User: The target is the anti-sigma factor antagonist from Phycisphaerae.

Target sequence: MWNPFARKEREQDDAAVGSVEAGSSSRPRGHAEIAEVEHIGATAVITLTVTELTGVEAAERLTELLDQLAAAGSMNFILDVQNVQHMDSACLGTLVKSFRALDSIGGRIALVNADRSVQYLFKLTKLDRVFPICVDVMTALNVIERAATRAAG

Starting minibinder sequence: QSVKEEFEEIKEKLVKILEKRGEHRLARVFEETFEEINDDNREIYYVMLLVFKYFFKVLEEED

Co-folded model of the target and the binder:
């Protein structure tokens, strides 16, 4: 069943504040984090924390994240989709837009930890040709490195 | 007209625009995106049709 509107059950809200010690309180904009990000050189490893990449809101949040990472200097993305079970056309369109932005500067995007349904979607659409699907982060780093060597030639 | 005809028509227009803009890798992927509709992949075919329609509109507006 392909229902892009499956609801999330997770909610959290802690509005009680006032006398919080000032640590490094420079938080990114937005409360709902769609992903956790780790950097390896010029590559951002992006672990999506949602189970569904569906809907306009998810597509907008993904767009903002990827644009911010590119603006901050990331040239390549490794998108870890281990938690993602569903993806719709809005989120696919967002990934293609991100590919266009990175490709214009010689960068690449790869996916890791995709389940069978995500792999099937990318294979049928041939999107696995611009989004290599790799078994793990190390493999994706190698694929990105080989692609960068070819572009430099 | 059938969904397959609509898909191919939009794909052809997209590919031409992408090639004119020098986006050859994406143009090749979209041109090679060809699948036959069957009972198991019909919804994925519609998903990709929506992606193509979205990108056609985006590219027209970027003129």

All structures here are computed, so every binding effect is a prediction rather than a measurement.

With V47Q in the binder, is predicted binding tightened or loosened?

Reply: Tightened, by the look of the model. In the binder's third helix, V47 rests against the target's S89. Glutamine keeps that contact, reaches D88 and L92, and hydrogen-bonds to the backbone of M87. Its longer, polar side chain probably suits a spot with an available backbone partner. This design becomes the template, the best so far, on which the next change is made.

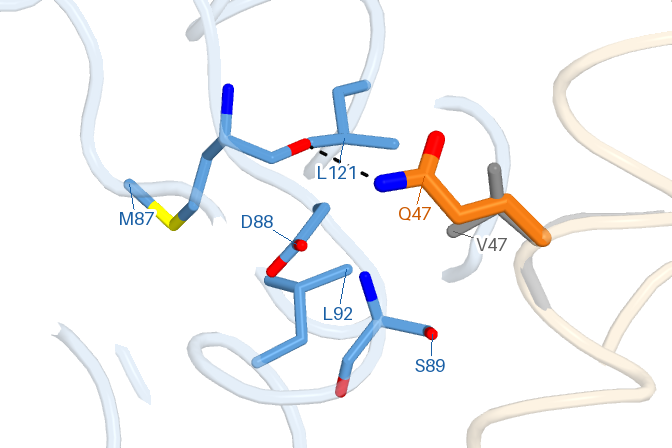
V47Q beside target M87, D88, S89 and L92, with the old side chain gray, the new one orange and target residues blue. Dashes in these pictures mark polar contacts in a single prediction; the text counts only contacts that most of the models share.

User: Assume V29I/L50F were introduced. Is binding predicted to drop?

Reply: Yes, sharply. V29, in the second helix, lies against the target's K126, L127 and R129, while L50, in the third, touches S89. The variant has no reliable bound arrangement. Both replacements add bulk, so crowding is plausible, but this round cannot separate them. The template stays.

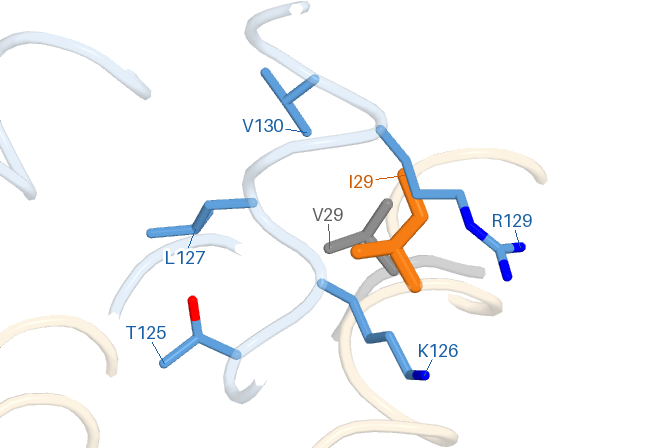
V29I with target T125, K126, L127, R129 and V130.

User: Does E32D/L50E reduce the binder's predicted hold?

Reply: No, the modeled hold becomes firmer. At loop position 32, the shorter aspartate preserves the salt bridge to the target's R129 and also nestles against it. E50 hydrogen-bonds to S89, which leucine could only touch, and the binder's V29 gains contact with V130. Both polar pairings make chemical sense, though neither change can take sole credit. Both enter the template.

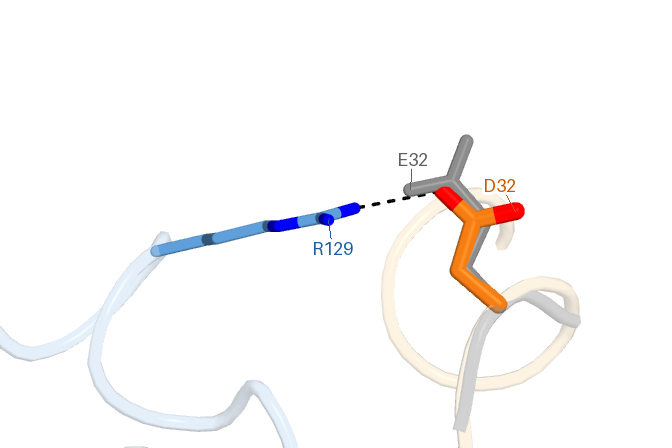
E32D beside target R129.

User: Would V29I alone strengthen the modeled grip?

Reply: No, it is predicted to weaken the grip greatly. V29 sits among the target's K126, L127, R129 and V130, and with isoleucine the model finds no dependable placement for the binder. One extra methyl group may be too much for a snug site. This could also account for the earlier V29I/L50F result, leaving the effect of L50F unknown. Valine stays.

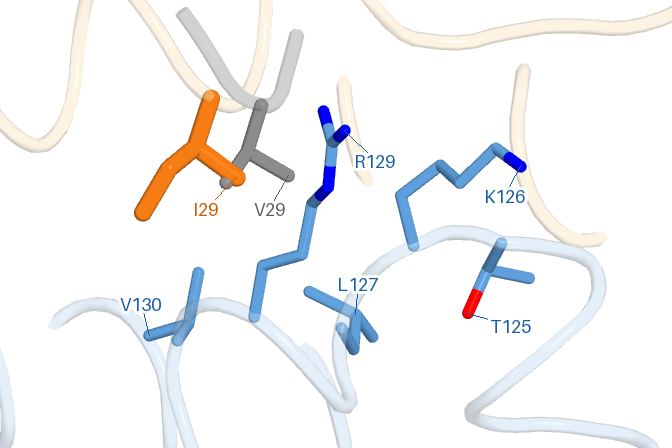
V29I among target T125, K126, L127, R129 and V130.

User: With E36D/Y54T, does predicted binding tighten or loosen?

Reply: It appears to tighten. Loop position 36 has no lasting target contact with either acid. In the third helix, Y54 lies against the target's G93, whereas threonine makes no consistent contact here. The binder's Q47 also loses its packing against D88, S89 and L92. These losses do not explain the gain, and neither change is isolated. Both are carried forward.

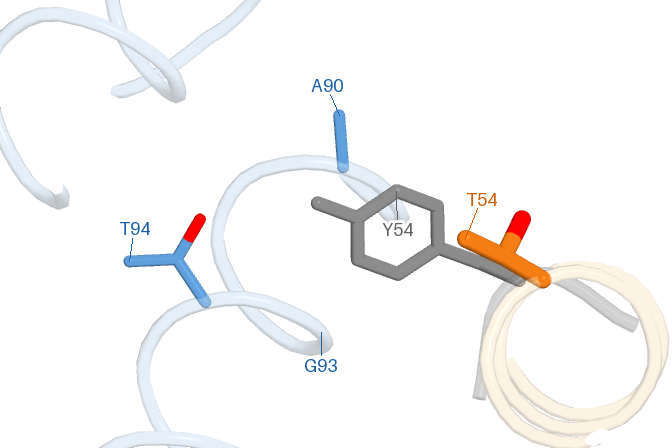
Y54T near target A90, G93 and T94.

User: Suppose T33Q/E62W were introduced. Is binding predicted to fall?

Reply: Yes, a long way. Loop residue T33 touches the target's T125 and hydrogen-bonds to its backbone; Q33 makes a backbone hydrogen bond with K126 instead. Near the end of the third helix, E62 forms a salt bridge with R100, which tryptophan can only lean against.

The binder shifts and picks up some packing, including F34 against K126, but its R25 loses both F99 and a salt bridge to D103. The lost charge pairs may matter, though either change could be responsible. Neither is kept.

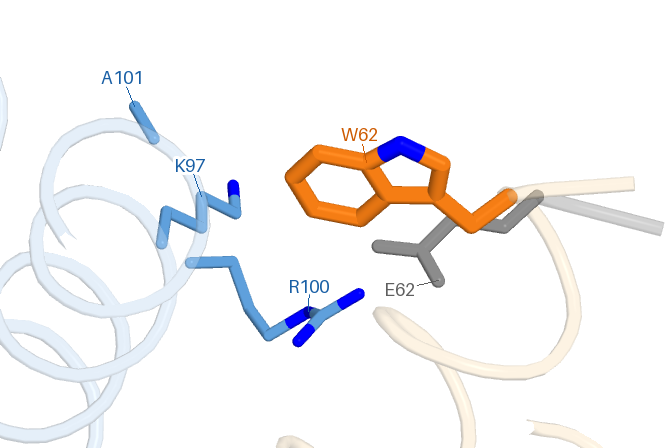
E62W near target K97, R100 and A101, with the old binder laid onto the new pose.

User: Does I44R/V51L reduce how well the binder is expected to hold on?

Reply: Yes, the predicted hold is much reduced. Both positions are in the third helix. Arginine retains the contacts of I44 with the target's Y120, L121 and L124, but brings a charge to that hydrophobic patch. Leucine keeps the contact of V51 with L92 and loses S89. Elsewhere some packing appears, while binder R25 leaves V130 and F34 leaves L124. The misplaced charge or the larger leucine could be the cause. The template stands.

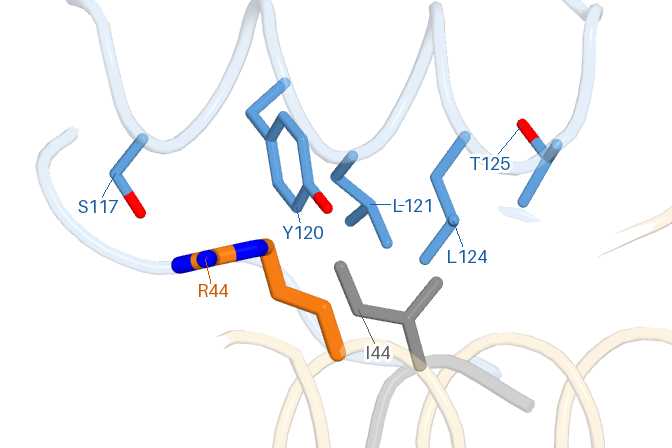
I44R beside target Y120, L121, L124 and T125.

User: Would Q47R/E62W strengthen the predicted grip?

Reply: No, the modeled grip is far weaker, with no trustworthy complex emerging. The changes replace Q47, which hydrogen-bonds to the target's M87 backbone, and E62, which pairs with R100. Both variants containing E62W fare badly, hinting that the acid matters, but each includes another change. Q47 and E62 remain.

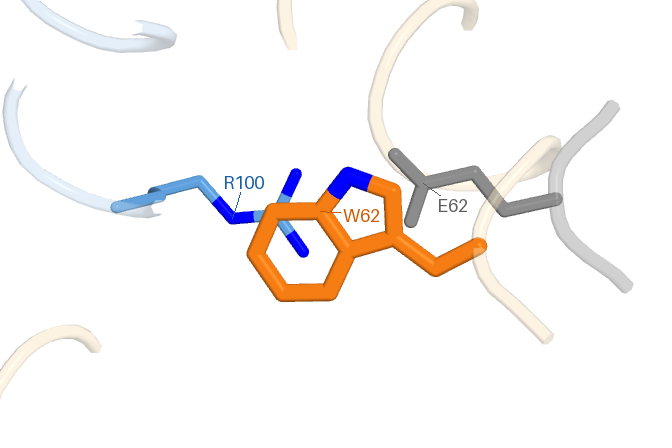
E62W beside target R100, with the variant laid onto the earlier design's pose.

User: With E23R, is modeled binding tightened or loosened?

Reply: Greatly loosened, the prediction suggests. E23, in the loop between the first two helices, forms a salt bridge with the target's R100. With arginine there, the binder's position becomes uncertain. The likely reason is that charge reversal turns attraction into repulsion, at a site already close to the binder's positive R21. E23 is retained.

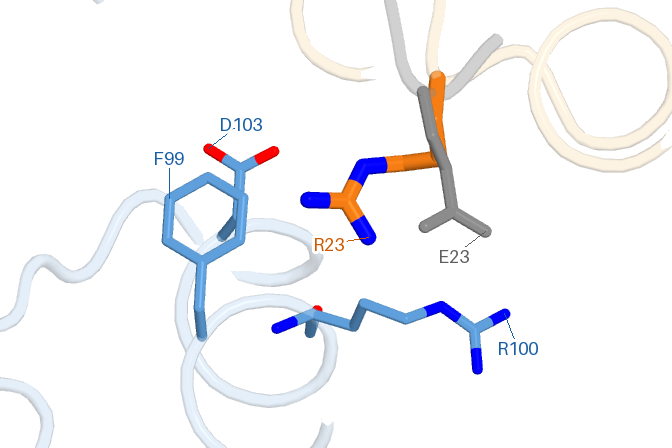
E23R near target F99, R100 and D103, with the variant laid onto the earlier design's pose.

User: Assume M48L were made. Is binding predicted to drop?

Reply: Yes, steeply. From the third helix, M48 reaches the target's T125 and L127. Leucine touches L124 and T125 but misses L127. Although binder E23 gains packing against R100, R25 loses F99 and V130, and F34 loses T125. Both side chains are hydrophobic, so shape is the probable issue: flexible, unbranched methionine reaches where leucine apparently cannot. The template keeps M48.

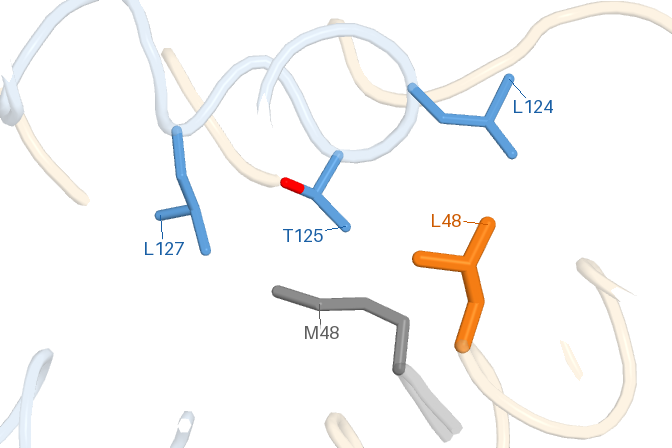
M48L with target L124, T125 and L127.

User: Does D32Y reduce the modeled hold on the target?

Reply: Yes, the hold is predicted to weaken. D32 lies against the target's K126 and R129 and forms a salt bridge with the latter. Tyrosine only grazes K126, and binder R25 loses contact with V130. Both glutamate and aspartate make that bridge, so negative charge seems to suit this basic patch better than a neutral ring. D32 stays.

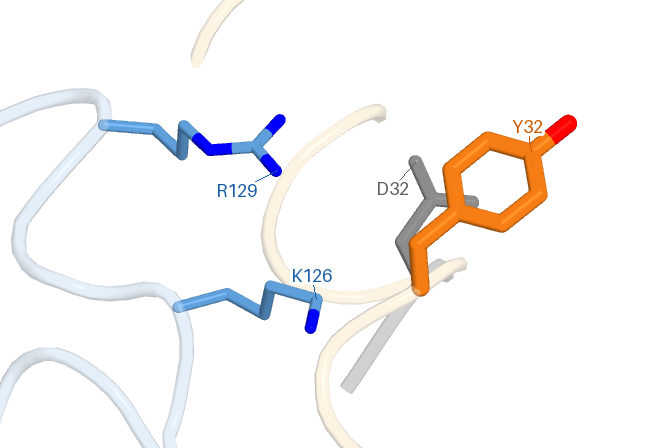
D32Y beside target K126 and R129.

User: Would L18Y strengthen the binder's predicted grip?

Reply: Yes, it strengthens modeled binding. In the first helix, L18 just brushes the target's R100, and tyrosine is only lightly in touch with V96 and R100. The binder shifts, however: its F30 meets L127, and E23 settles against R100 while nearing the like-charged D103. Binder R28 moves away from the similarly positive R129, V29 leaves L127, and T33 loses its hydrogen bond to T125. The benefit may come from this reseating more than from the ring's own contacts. Y18 joins the template.

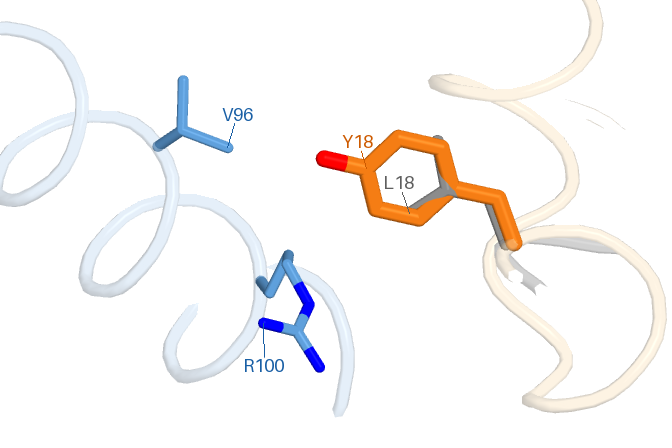
L18Y near target V96 and R100, with the old binder laid onto the new pose.

User: With R25E/E60S, is predicted binding tighter or looser?

Reply: Much looser, judging by the model, which cannot place the binder with confidence. In the second helix, R25 lies against the target's F99 and V130 and pairs with D103, despite the nearby positive R108. Glutamate would set acid against acid at D103. In the third helix, E60 touches W2 and hydrogen-bonds to N3, which serine may be too short to reach. Either could explain the result, and neither is adopted.

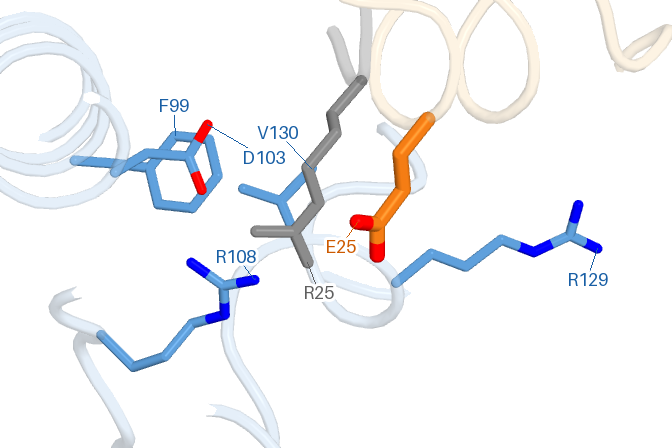
R25E with target F99, D103, R108, R129 and V130.

User: Say L59F were introduced. Is binding predicted to decline?

Reply: Yes, markedly. L59, late in the third helix, rests against W2 in the target's N-terminal loop. Phenylalanine might in principle stack with that tryptophan, but no convincing bound structure results. The larger, rigid ring perhaps does not fit the space leucine occupies. L59 remains.

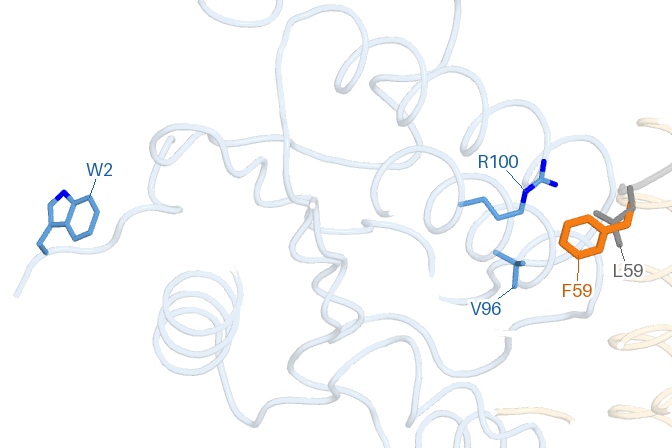
L59F near target W2, V96 and R100.

User: Does D63F lessen the predicted hold?

Reply: Yes, the modeled hold is far weaker. D63, the binder's C-terminal residue, only skims the target's W2, yet phenylalanine leaves the docking unresolved. So faint a contact does not explain so large an effect. Losing a negative charge or exposing a hydrophobic ring might contribute. The template is unchanged.

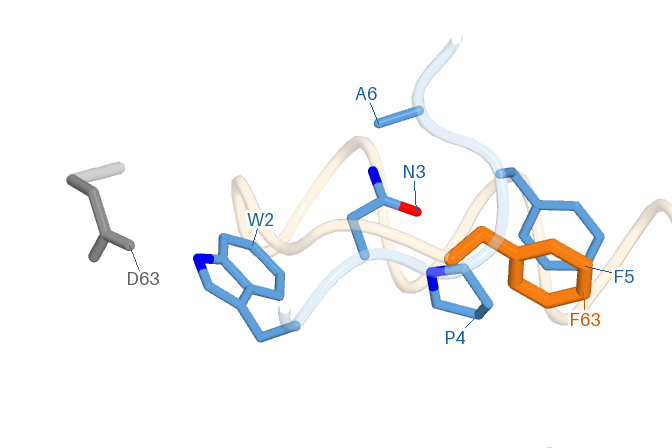
D63F near target W2, N3, P4, F5 and A6, with the variant laid onto the earlier design's pose.

User: Would F55M strengthen the modeled grip?

Reply: No, it is predicted to weaken it substantially. From the third helix, F55 covers the target's L92, G93 and V96, while methionine keeps only V96. The binder shifts, so its L26 and I44 gain contacts while R25, Q47 and V58 lose some. A broad ring probably fills the space over G93, which has no side chain, better than a slender chain does. F55 stays.

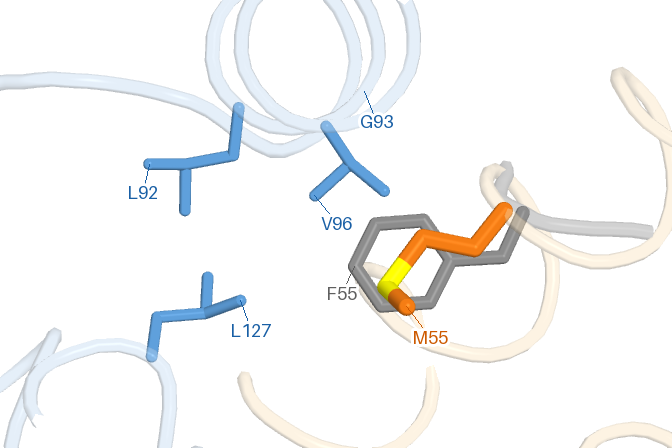
F55M with target L92, G93, V96 and L127.

User: With R21H/K53E, is predicted binding tightened or loosened?

Reply: Loosened considerably, by the look of the model, and no credible bound position is found. R21, in the first helix, sits near the target's R100, so histidine might be expected to ease repulsion. K53, in the third, lies against F5, and glutamate would put a shorter, negative side chain by that ring. Any relief is apparently outweighed, but the two effects cannot be separated. Both changes are left out.

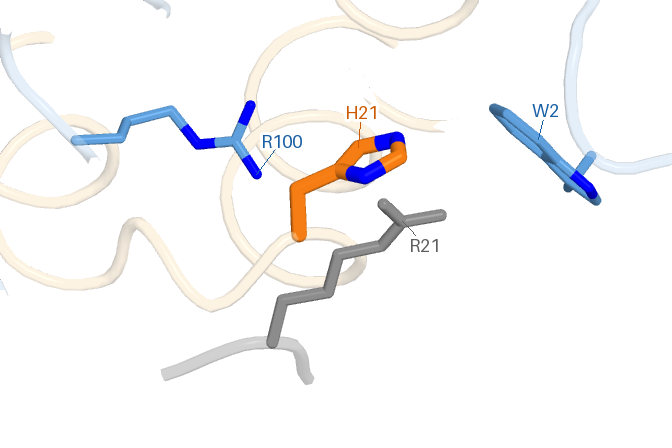
R21H near target W2 and R100, with the variant laid onto the earlier design's pose.

User: Which design is best overall?

Reply: The template carrying L18Y/E32D/E36D/V47Q/L50E/Y54T. It is predicted to bind far better than the start, with a confidently modeled interface.

Its sequence is: QSVKEEFEEIKEKLVKIYEKRGEHRLARVFEDTFEDINDDNREIYYQMLEVFKTFFKVLEEED

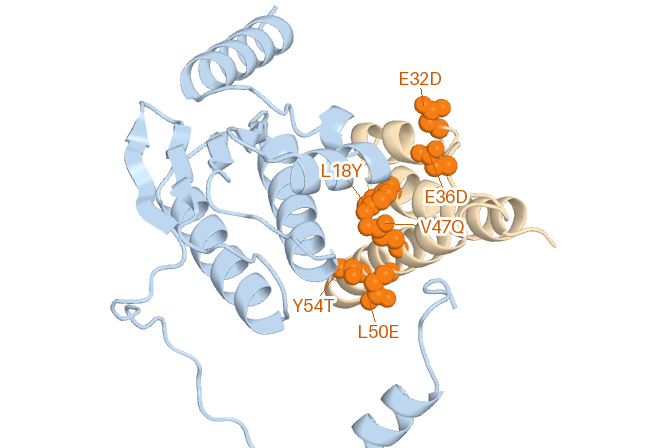
The whole final complex, with the target pale blue, the binder pale orange and side chains that differ from the start as orange spheres.

User: What does this target want from a binder?

Reply: The predictions favor closely fitted hydrophobic side chains bordered by complementary charges. At the center, they favor an aromatic F55 over the target's L92, G93 and V96, a flexible M48 by L124 and T125, and a small V29 against K126 and R129. Binder L26, F30, F34 and V51 add packing. The target's N-terminal residues, W2 to F5, meet binder I10, I17, K53, F56, L59 and E60, with leucine preferred to phenylalanine at 59.

Around this core, the models favor acids at binder positions 23 and 32, facing the target's R100 and R129. E62 also pairs with R100, and R25 with D103, though neither is changed in isolation. Glutamine at 47 and tyrosine at 18 each help on their own. Contacts move as the design evolves: in the final complex, Q47 lies against L124, and T54 has taken over from E50 in hydrogen-bonding to S89.

The predictions argue against reversing or removing paired charges, adding bulk at 29 or 59, replacing M48 with leucine or F55 with methionine, and putting phenylalanine at the binder's C-terminus. Even conservative hydrophobic swaps can bring a large predicted loss on this surface.